Fitting a nanobody to the anti-sigma F factor antagonist

An arginine on one helix of the anti-sigma F factor antagonist marks the site we are looking at, a mostly helical surface that mixes charged side chains with glycines and hydrophobic residues. The binder is a 115-residue nanobody. Every structure and outcome here comes from computation, and none has been confirmed by experiment.

The target: MDIATKTVNRNLIVNITGDIDHHSSDEIRNKIDKDIKRNNIKNIIFDFSNVSFMDSSGIGVIIGRYKLVEKQGGQVIACCIDGNIKRIFDVSGLSSILKTYKSCALALEALGGK

The starting nanobody: QVQLVESGGALVQPGGSLRLSCAASGFEDSRPLYRWYRQAPGKEREWVAGMITFIGKISYEDSVKGRFTISRDDARNTVYLQMNSLKPEDTAVYYCNVIDDGSYWGQGTQVTVSS

Predicted structure:
């Protein structure tokens, strides 16, 4: 599992390659929380294009960050959701919580126009 | 530390009802996701019902809609699954899953539906 982040204004784009599960969730959580503080982040965009699998630990990471930025008036957005990840989003209820976009460029455009 | 204890599993006849409980302790900031899963012998664990407390959203797997109801008692930190019109295909071990920042599972409670 690899994690890369990019800051665009107050938006943190999180690109995860591999599985978001019990083994990787602590590293992902720690990286994101550190970057939120360092860059005064308002919104988070999770890029799922290279995510192969996500379990309940991964859902917890997303929900925890949703609650964190929501308290500050921000939102969590998901992009590049397809295949098995889309099913996980639908079953977990993440589709009801998070706005989704086909690409991170579209997600950034949506945040910039608001 | 977080602990989850399921209870209420039993042997019932087809058409019968059961109420499962999941008692949660050790949560400090309790706006979690509550989920029920089940696992029949030789099968993968499958999602049954979910409750997203902070947006008030409840959802069910298609085969249980109208028969199962998820609910919560905030004062007791307990989530329930009311199961009505039970069928033999509902036979499984039922698991409570609670998600806040972490993910937590109970040990399961056996439900058996047979004539």

Numbering runs sequentially along each chain, with no antibody scheme. At the start, the nanobody's CDR1 loop lies by the target's I63, K67 and E70. CDR2 reaches Y66, K67, G93, S96 and I97, while CDR3 faces that arginine, R29, along with S56, I59, G64 and R65. Each edit is made to the working design, the best so far, and judged against it.

Problem: Is F54S, in CDR2, harmful or helpful to the complex with the target?

Solution: Very harmful, by prediction. The binder's F54 rests against the target's Y66, K67 and I97. With serine there, the model cannot place the nanobody with confidence. A small polar side chain probably leaves bare the surface that the ring covers. F54 stays.

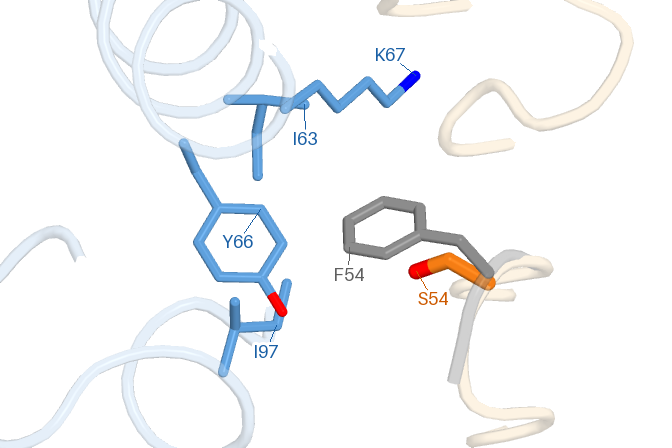
F54S near the target's I63, Y66, K67 and I97, with the old side chain gray, the new one orange and target residues blue. The close-ups each come from a single predicted structure, whose polar contacts are dashed; the text goes by what most predictions agree on, which may be fewer bonds.

Problem: If we swap in G102F, in CDR3, does the binder hold onto the target any differently?

Solution: Yes, it is predicted to hold on better. The glycine only grazes the target's R29 and G60, whereas phenylalanine lies against R29. Arginine's long stem and flat tip make a good surface for a side chain to rest on, which may account for the gain. G102F joins the working design.

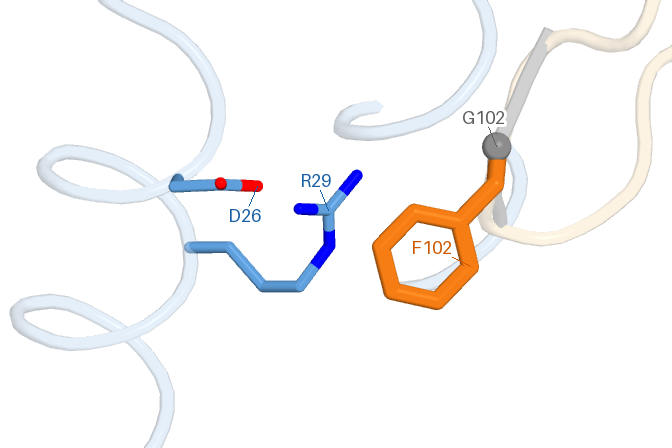
G102F beside the target's D26 and R29.

Problem: Is binding gained or reduced with P32D, in CDR1?

Solution: Reduced, in the model. The proline hardly meets the target's K67. Aspartate forms a salt bridge with it, but the binder's F54 loses its own contact with that lysine. An exposed salt bridge may be worth too little to pay for this, or for giving up proline's stiffness. We keep P32.

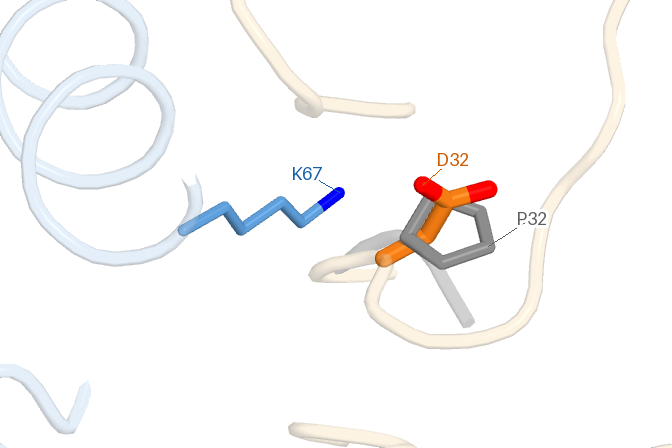
P32D beside the target's K67.

Problem: Does I52F, in CDR2, outperform the working design at binding?

Solution: No, they are predicted to perform alike. Isoleucine sits against the target's G93 and I97. Phenylalanine keeps these contacts and adds the target's I63, while the binder's I55 now reaches the target's I97. Either hydrophobic side chain seems to serve, and the extra contact brings no clear gain. I52 stays.

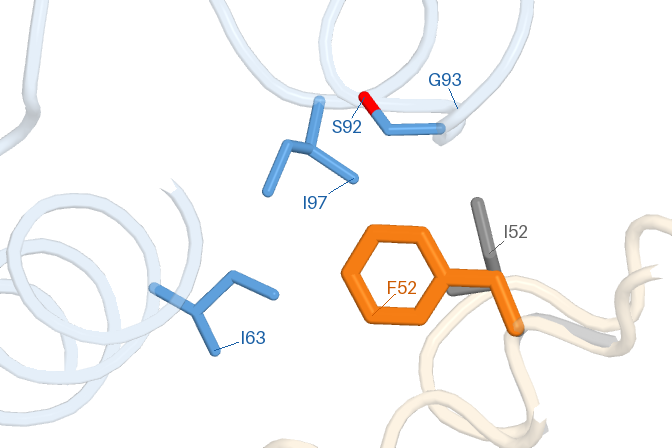
I52F among the target's I63, S92, G93 and I97.

Problem: Is K57F, in CDR2, predicted to strengthen or weaken binding?

Solution: Predicted to strengthen it. Lysine hydrogen-bonds to the target's S96, while phenylalanine settles against the target's S92 and G93. Glycine leaves the backbone open to a flat ring, which plausibly outweighs the lost bond. Nearby, the binder's I55 picks up the target's I97, though F54 slips away from both K67 and I97. K57F is carried forward.

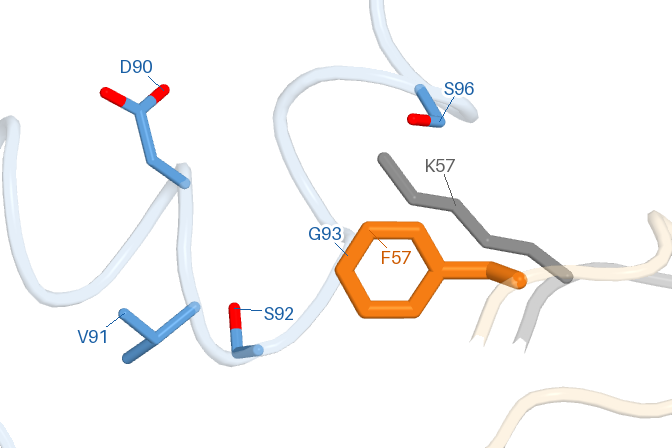
K57F with the target's D90, V91, S92, G93 and S96.

Problem: Does F57I harm or help the complex?

Solution: It is predicted to do a great deal of harm. Isoleucine gives up the ring's contact with the target's S92 and G93 and only brushes S96. The binder's R35 gains the target's S92 and F54 regains the target's I97, without making up the loss. Being hydrophobic is apparently not enough here, and reach and flatness seem to count. F57 stays.

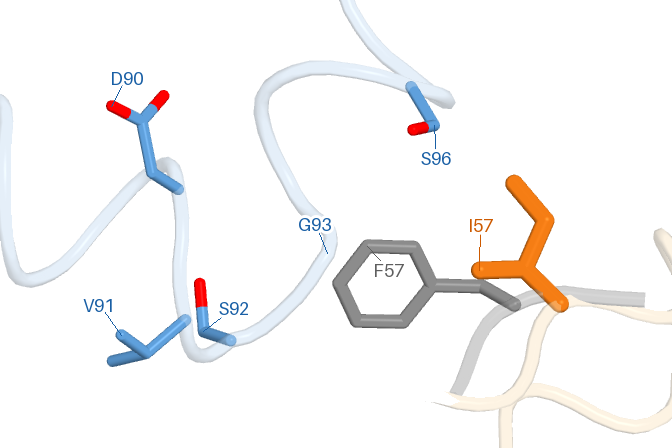
F57I with the target's D90, V91, S92, G93 and S96.

Problem: If we swap in F57Y, does the binder's hold change?

Solution: Yes, its modelled hold loosens. Tyrosine hydrogen-bonds to the backbone of the target's D90 and lies against G93 and S96, where phenylalanine covers S92 and G93. The binder's I55 also loses the target's I97. Satisfying the hydroxyl may pull the ring from its better seat, so we keep F57.

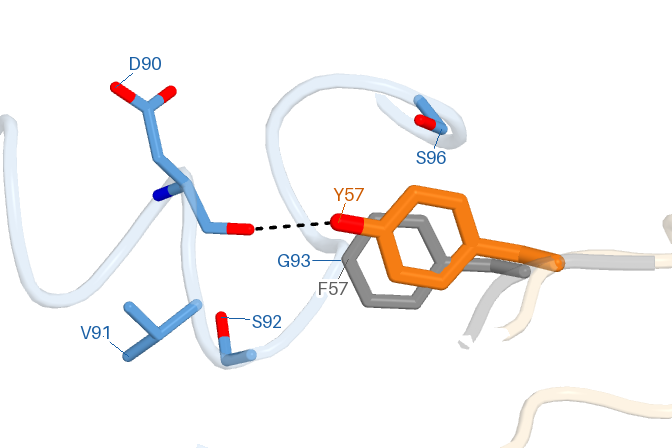
F57Y with the target's D90, V91, S92, G93 and S96.

Problem: Is binding gained or reduced with F54W?

Solution: Gained, according to the prediction. In the working design, F54 by now makes only glancing contact with the target's I97. Tryptophan presses against both Y66 and I97 of the target, and its larger ring system probably spans a gap that phenylalanine no longer fills. The working design now carries G102F/K57F/F54W.

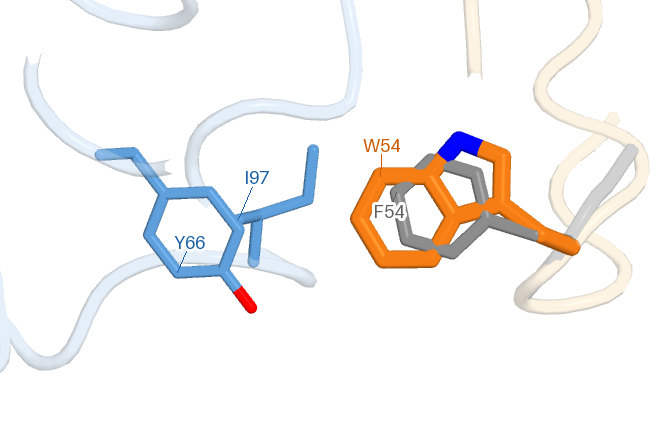
F54W with the target's Y66 and I97.

Problem: Does I99L, in CDR3, outperform the working design?

Solution: No, it is predicted to underperform badly. Leucine keeps isoleucine's contacts with the target's S56 and I59 and adds G60, but much changes around it. The binder's S103 loses its hydrogen bond and packing with the target's S56, and I55 loses the target's I97. The binder's D100 gains a salt bridge to the target's K67, yet the binder's R31 now crowds that lysine with a like charge. Moving one branch in the side chain appears to unsettle the wider fit. I99 stays.

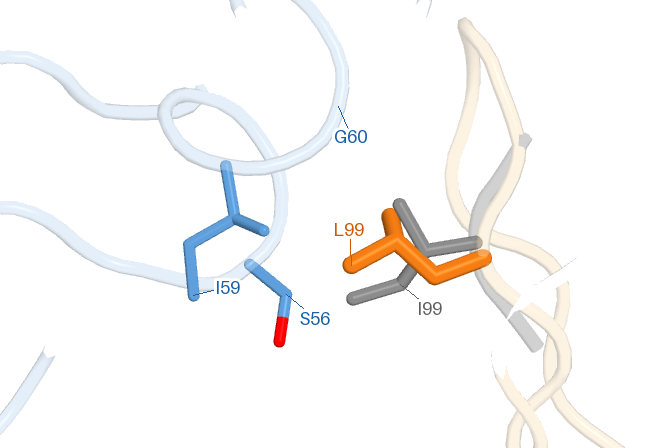
I99L against the target's S56, I59 and G60.

Problem: Is I55V, in CDR2, predicted to strengthen or weaken binding?

Solution: Neither; predicted binding stays about the same. Isoleucine touches the target's S96 and I97, and the shorter valine keeps only I97. The binder's S59 also loses a hydrogen bond to the backbone of the target's V91. Neither loss seems to cost much, but with nothing gained we keep I55.

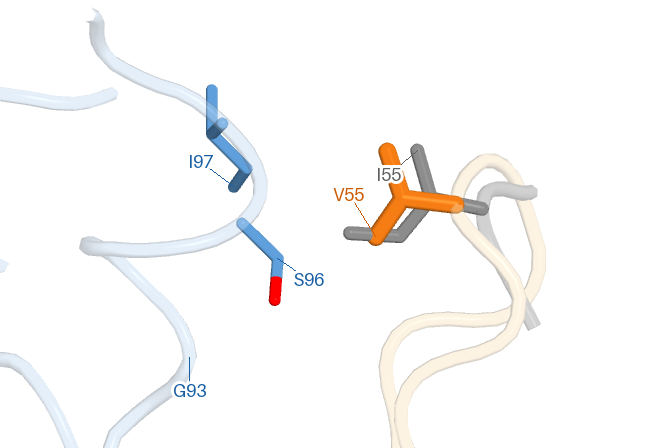
I55V near the target's G93, S96 and I97.

Problem: Is D101K, in CDR3, harmful or helpful to the complex?

Solution: Severely harmful, in the model. The binder's D101 forms salt bridges with the target's R29 and R65, makes a backbone hydrogen bond to R29, and fits against R29 and G64. With lysine, no reliable binding pose emerges. A positive charge between these arginines would be expected to turn attraction into repulsion. D101 stays.

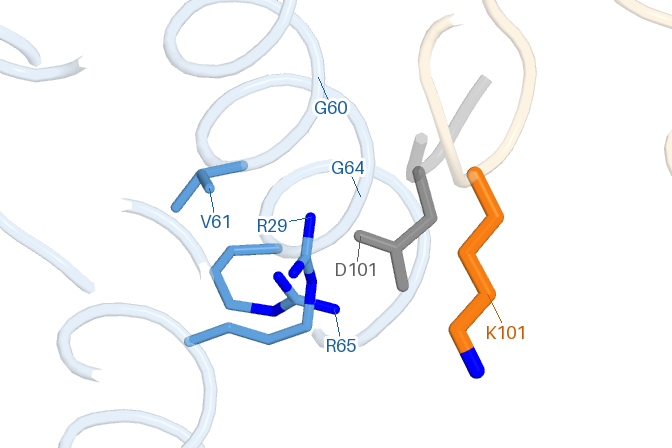
D101K laid onto the earlier design's pose, near the target's R29, G64 and R65.

Problem: If we swap in D101F, does the binder hold on any differently?

Solution: Yes, it is predicted to lose much of its hold. The nanobody shifts, and phenylalanine finds no lasting contact in place of aspartate's salt bridges. Over in CDR2, I55 comes away from the target's S96 and I97. An uncharged side chain also does badly, then, which suggests that the acid itself matters, although the ring's bulk may contribute. We keep D101.

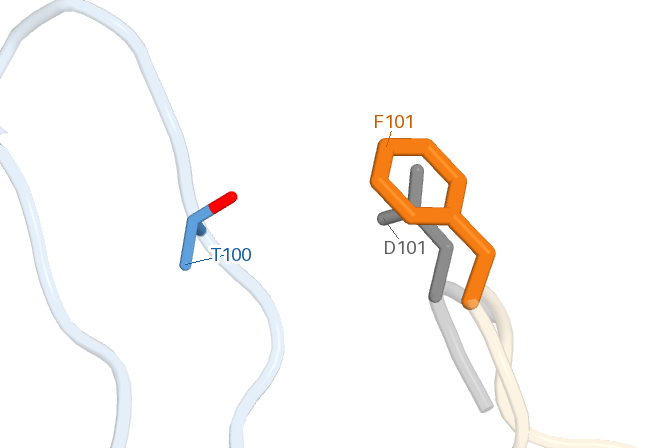
D101F, with the old binder laid onto the new pose and the target's T100 drawn.

Problem: Is binding gained or reduced with I99R?

Solution: Sharply reduced, by prediction. Isoleucine nestles against the target's S56 and I59, but arginine leaves the model unsure where the nanobody sits. A long, charged side chain probably cannot be housed in a spot where even leucine fits poorly. I99 stays.

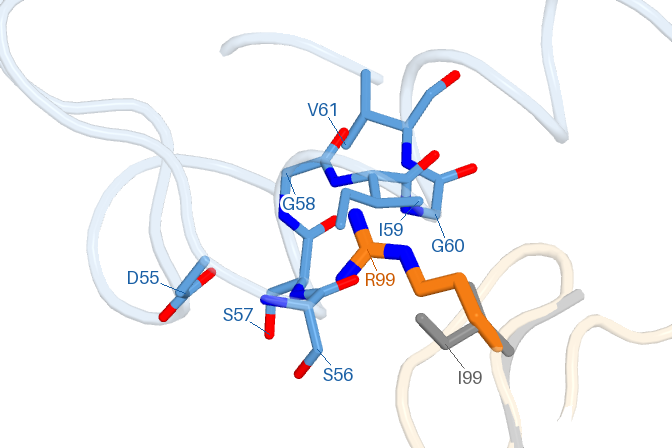
I99R laid onto the earlier design's pose, by the target's stretch from D55 to V61.

Problem: Does S30I, in CDR1, outperform the working design?

Solution: No, their computed binding is much the same. Neither serine nor isoleucine stays in contact with the target, so the added hydrophobic surface presumably has nothing to lie against. We keep S30.

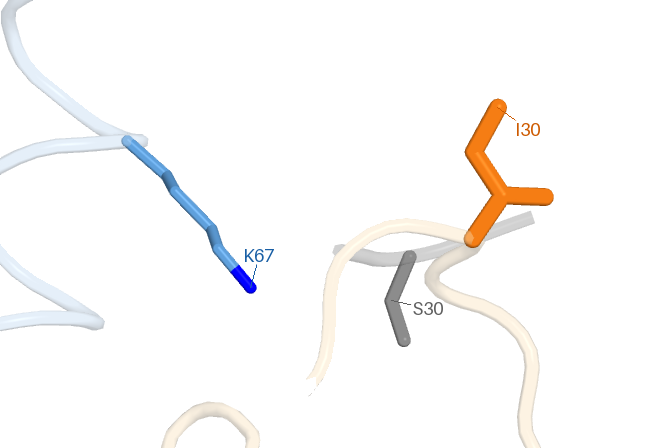
S30I shown with the target's K67.

Problem: Is F102I predicted to strengthen or weaken binding?

Solution: Neither; the prediction hardly moves. Phenylalanine rests on the target's R29, while isoleucine only skims it. A ring is evidently not required. Since the original glycine also just grazes R29, the contacts do not fully explain the earlier gain here, and replacing a flexible glycine may simply steady the loop. F102 stays.

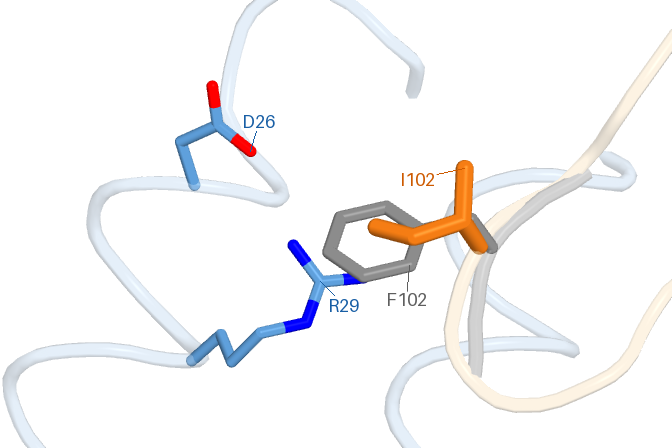
F102I beside the target's D26 and R29.

Problem: Does W54L harm or help the complex?

Solution: The predicted harm is large. Leucine keeps tryptophan's contact with the target's Y66 but misses I97. The neighbors suffer too: the binder's I55 loses the target's I97, and F57 lifts off the target's V91 and S92. Taken with the serine and phenylalanine results, this suggests that a large aromatic here helps seat all of CDR2. We keep W54.

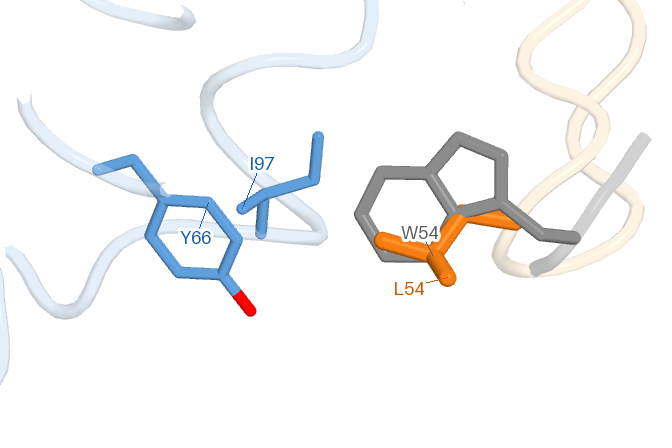
W54L with the target's Y66 and I97.

Problem: If we swap in D101V, does the binder's hold change?

Solution: Yes, the predicted hold is far weaker. Valine cannot make aspartate's salt bridges to the target's R29 and R65, and the model settles on no dependable pose. Because valine is close to aspartate in size, bulk alone is unlikely to explain the losses at this position. The missing negative charge fits every case. D101 stays.

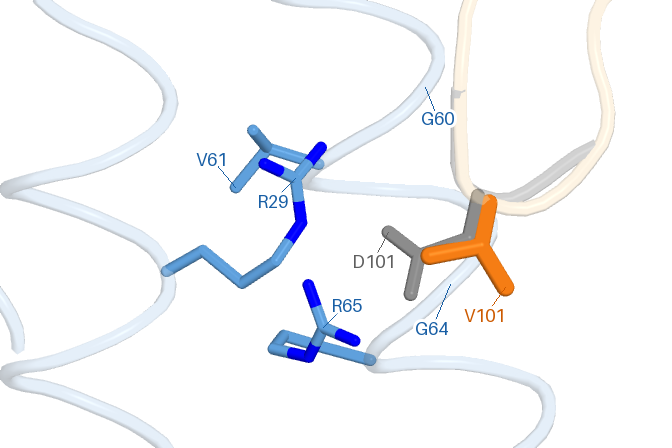
D101V laid onto the earlier design's pose, near the target's R29, G64 and R65.

Problem: Is binding gained or reduced with N97I, at the base of the binder's CDR3?

Solution: Reduced, in the prediction. Asparagine and isoleucine both make only faint contact with the target's S56, and the binder's S103 even gains a hydrogen bond to the target's S57. The contacts do not explain the drop. We keep N97.

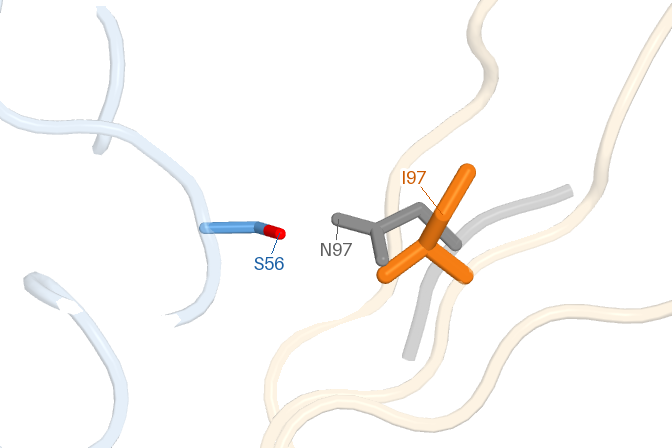
N97I near the target's S56.

Problem: Does L33S, in CDR1, outperform the working design?

Solution: No, it is predicted to underperform. Leucine lies against the target's I63, which serine scarcely reaches. The binder's W54 also trades the target's Y66 and I97 for K67. Leucine probably both covers a hydrophobic spot and helps keep the tryptophan in place. L33 stays.

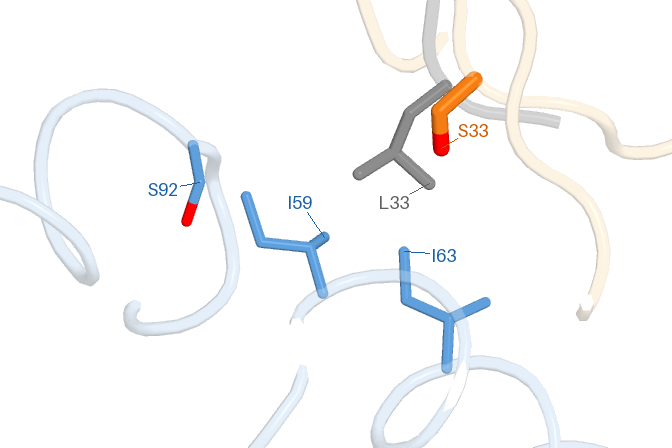
L33S near the target's I59, I63 and S92.

The best design overall is G102F/K57F/F54W. It is predicted to bind far better than the starting nanobody, and its interface is modelled with confidence.

Its sequence: QVQLVESGGALVQPGGSLRLSCAASGFEDSRPLYRWYRQAPGKEREWVAGMITWIGFISYEDSVKGRFTISRDDARNTVYLQMNSLKPEDTAVYYCNVIDDFSYWGQGTQVTVSS

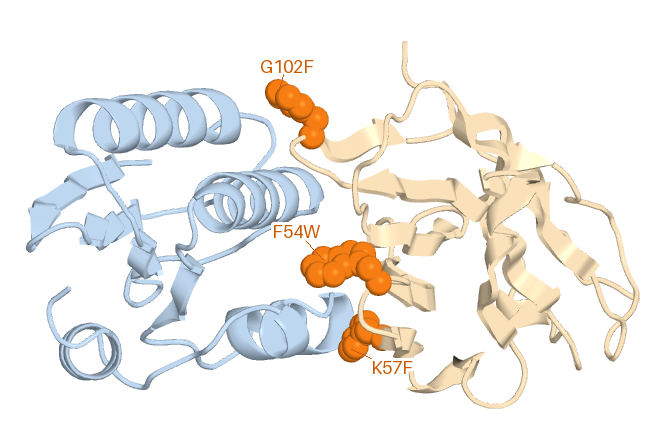
The whole final complex, with the target pale blue, the binder pale orange and the side chains that differ from the start as orange spheres.

So what does this target want? In CDR3, the predictions favor an aspartate at binder position 101, paired with the target's R29 and R65, and isoleucine at 99 against the target's S56 and I59, with the binder's S103 hydrogen-bonded to S56. At 102 they prefer phenylalanine to glycine, with isoleucine doing about as well.

In CDR2 they favor aromatic rings: tryptophan at 54, spanning the target's Y66 and I97, and phenylalanine at 57, over the target's V91, S92 and G93. Binder positions 52 and 55 tolerate the hydrophobic alternatives tried. In CDR1, leucine at 33 is favored against the target's I63. The binder's R31 also pairs with the target's E70, and framework W47 rests on V91, though neither is edited here.

The predictions argue against removing the charge at binder position 101, shrinking 54 or 33, putting leucine or arginine at 99, using isoleucine or tyrosine at 57, and replacing N97 with isoleucine. They also caution against chasing polar contacts: the new salt bridge from P32D and the new hydrogen bond from F57Y each come with disturbed packing nearby and weaker predicted binding.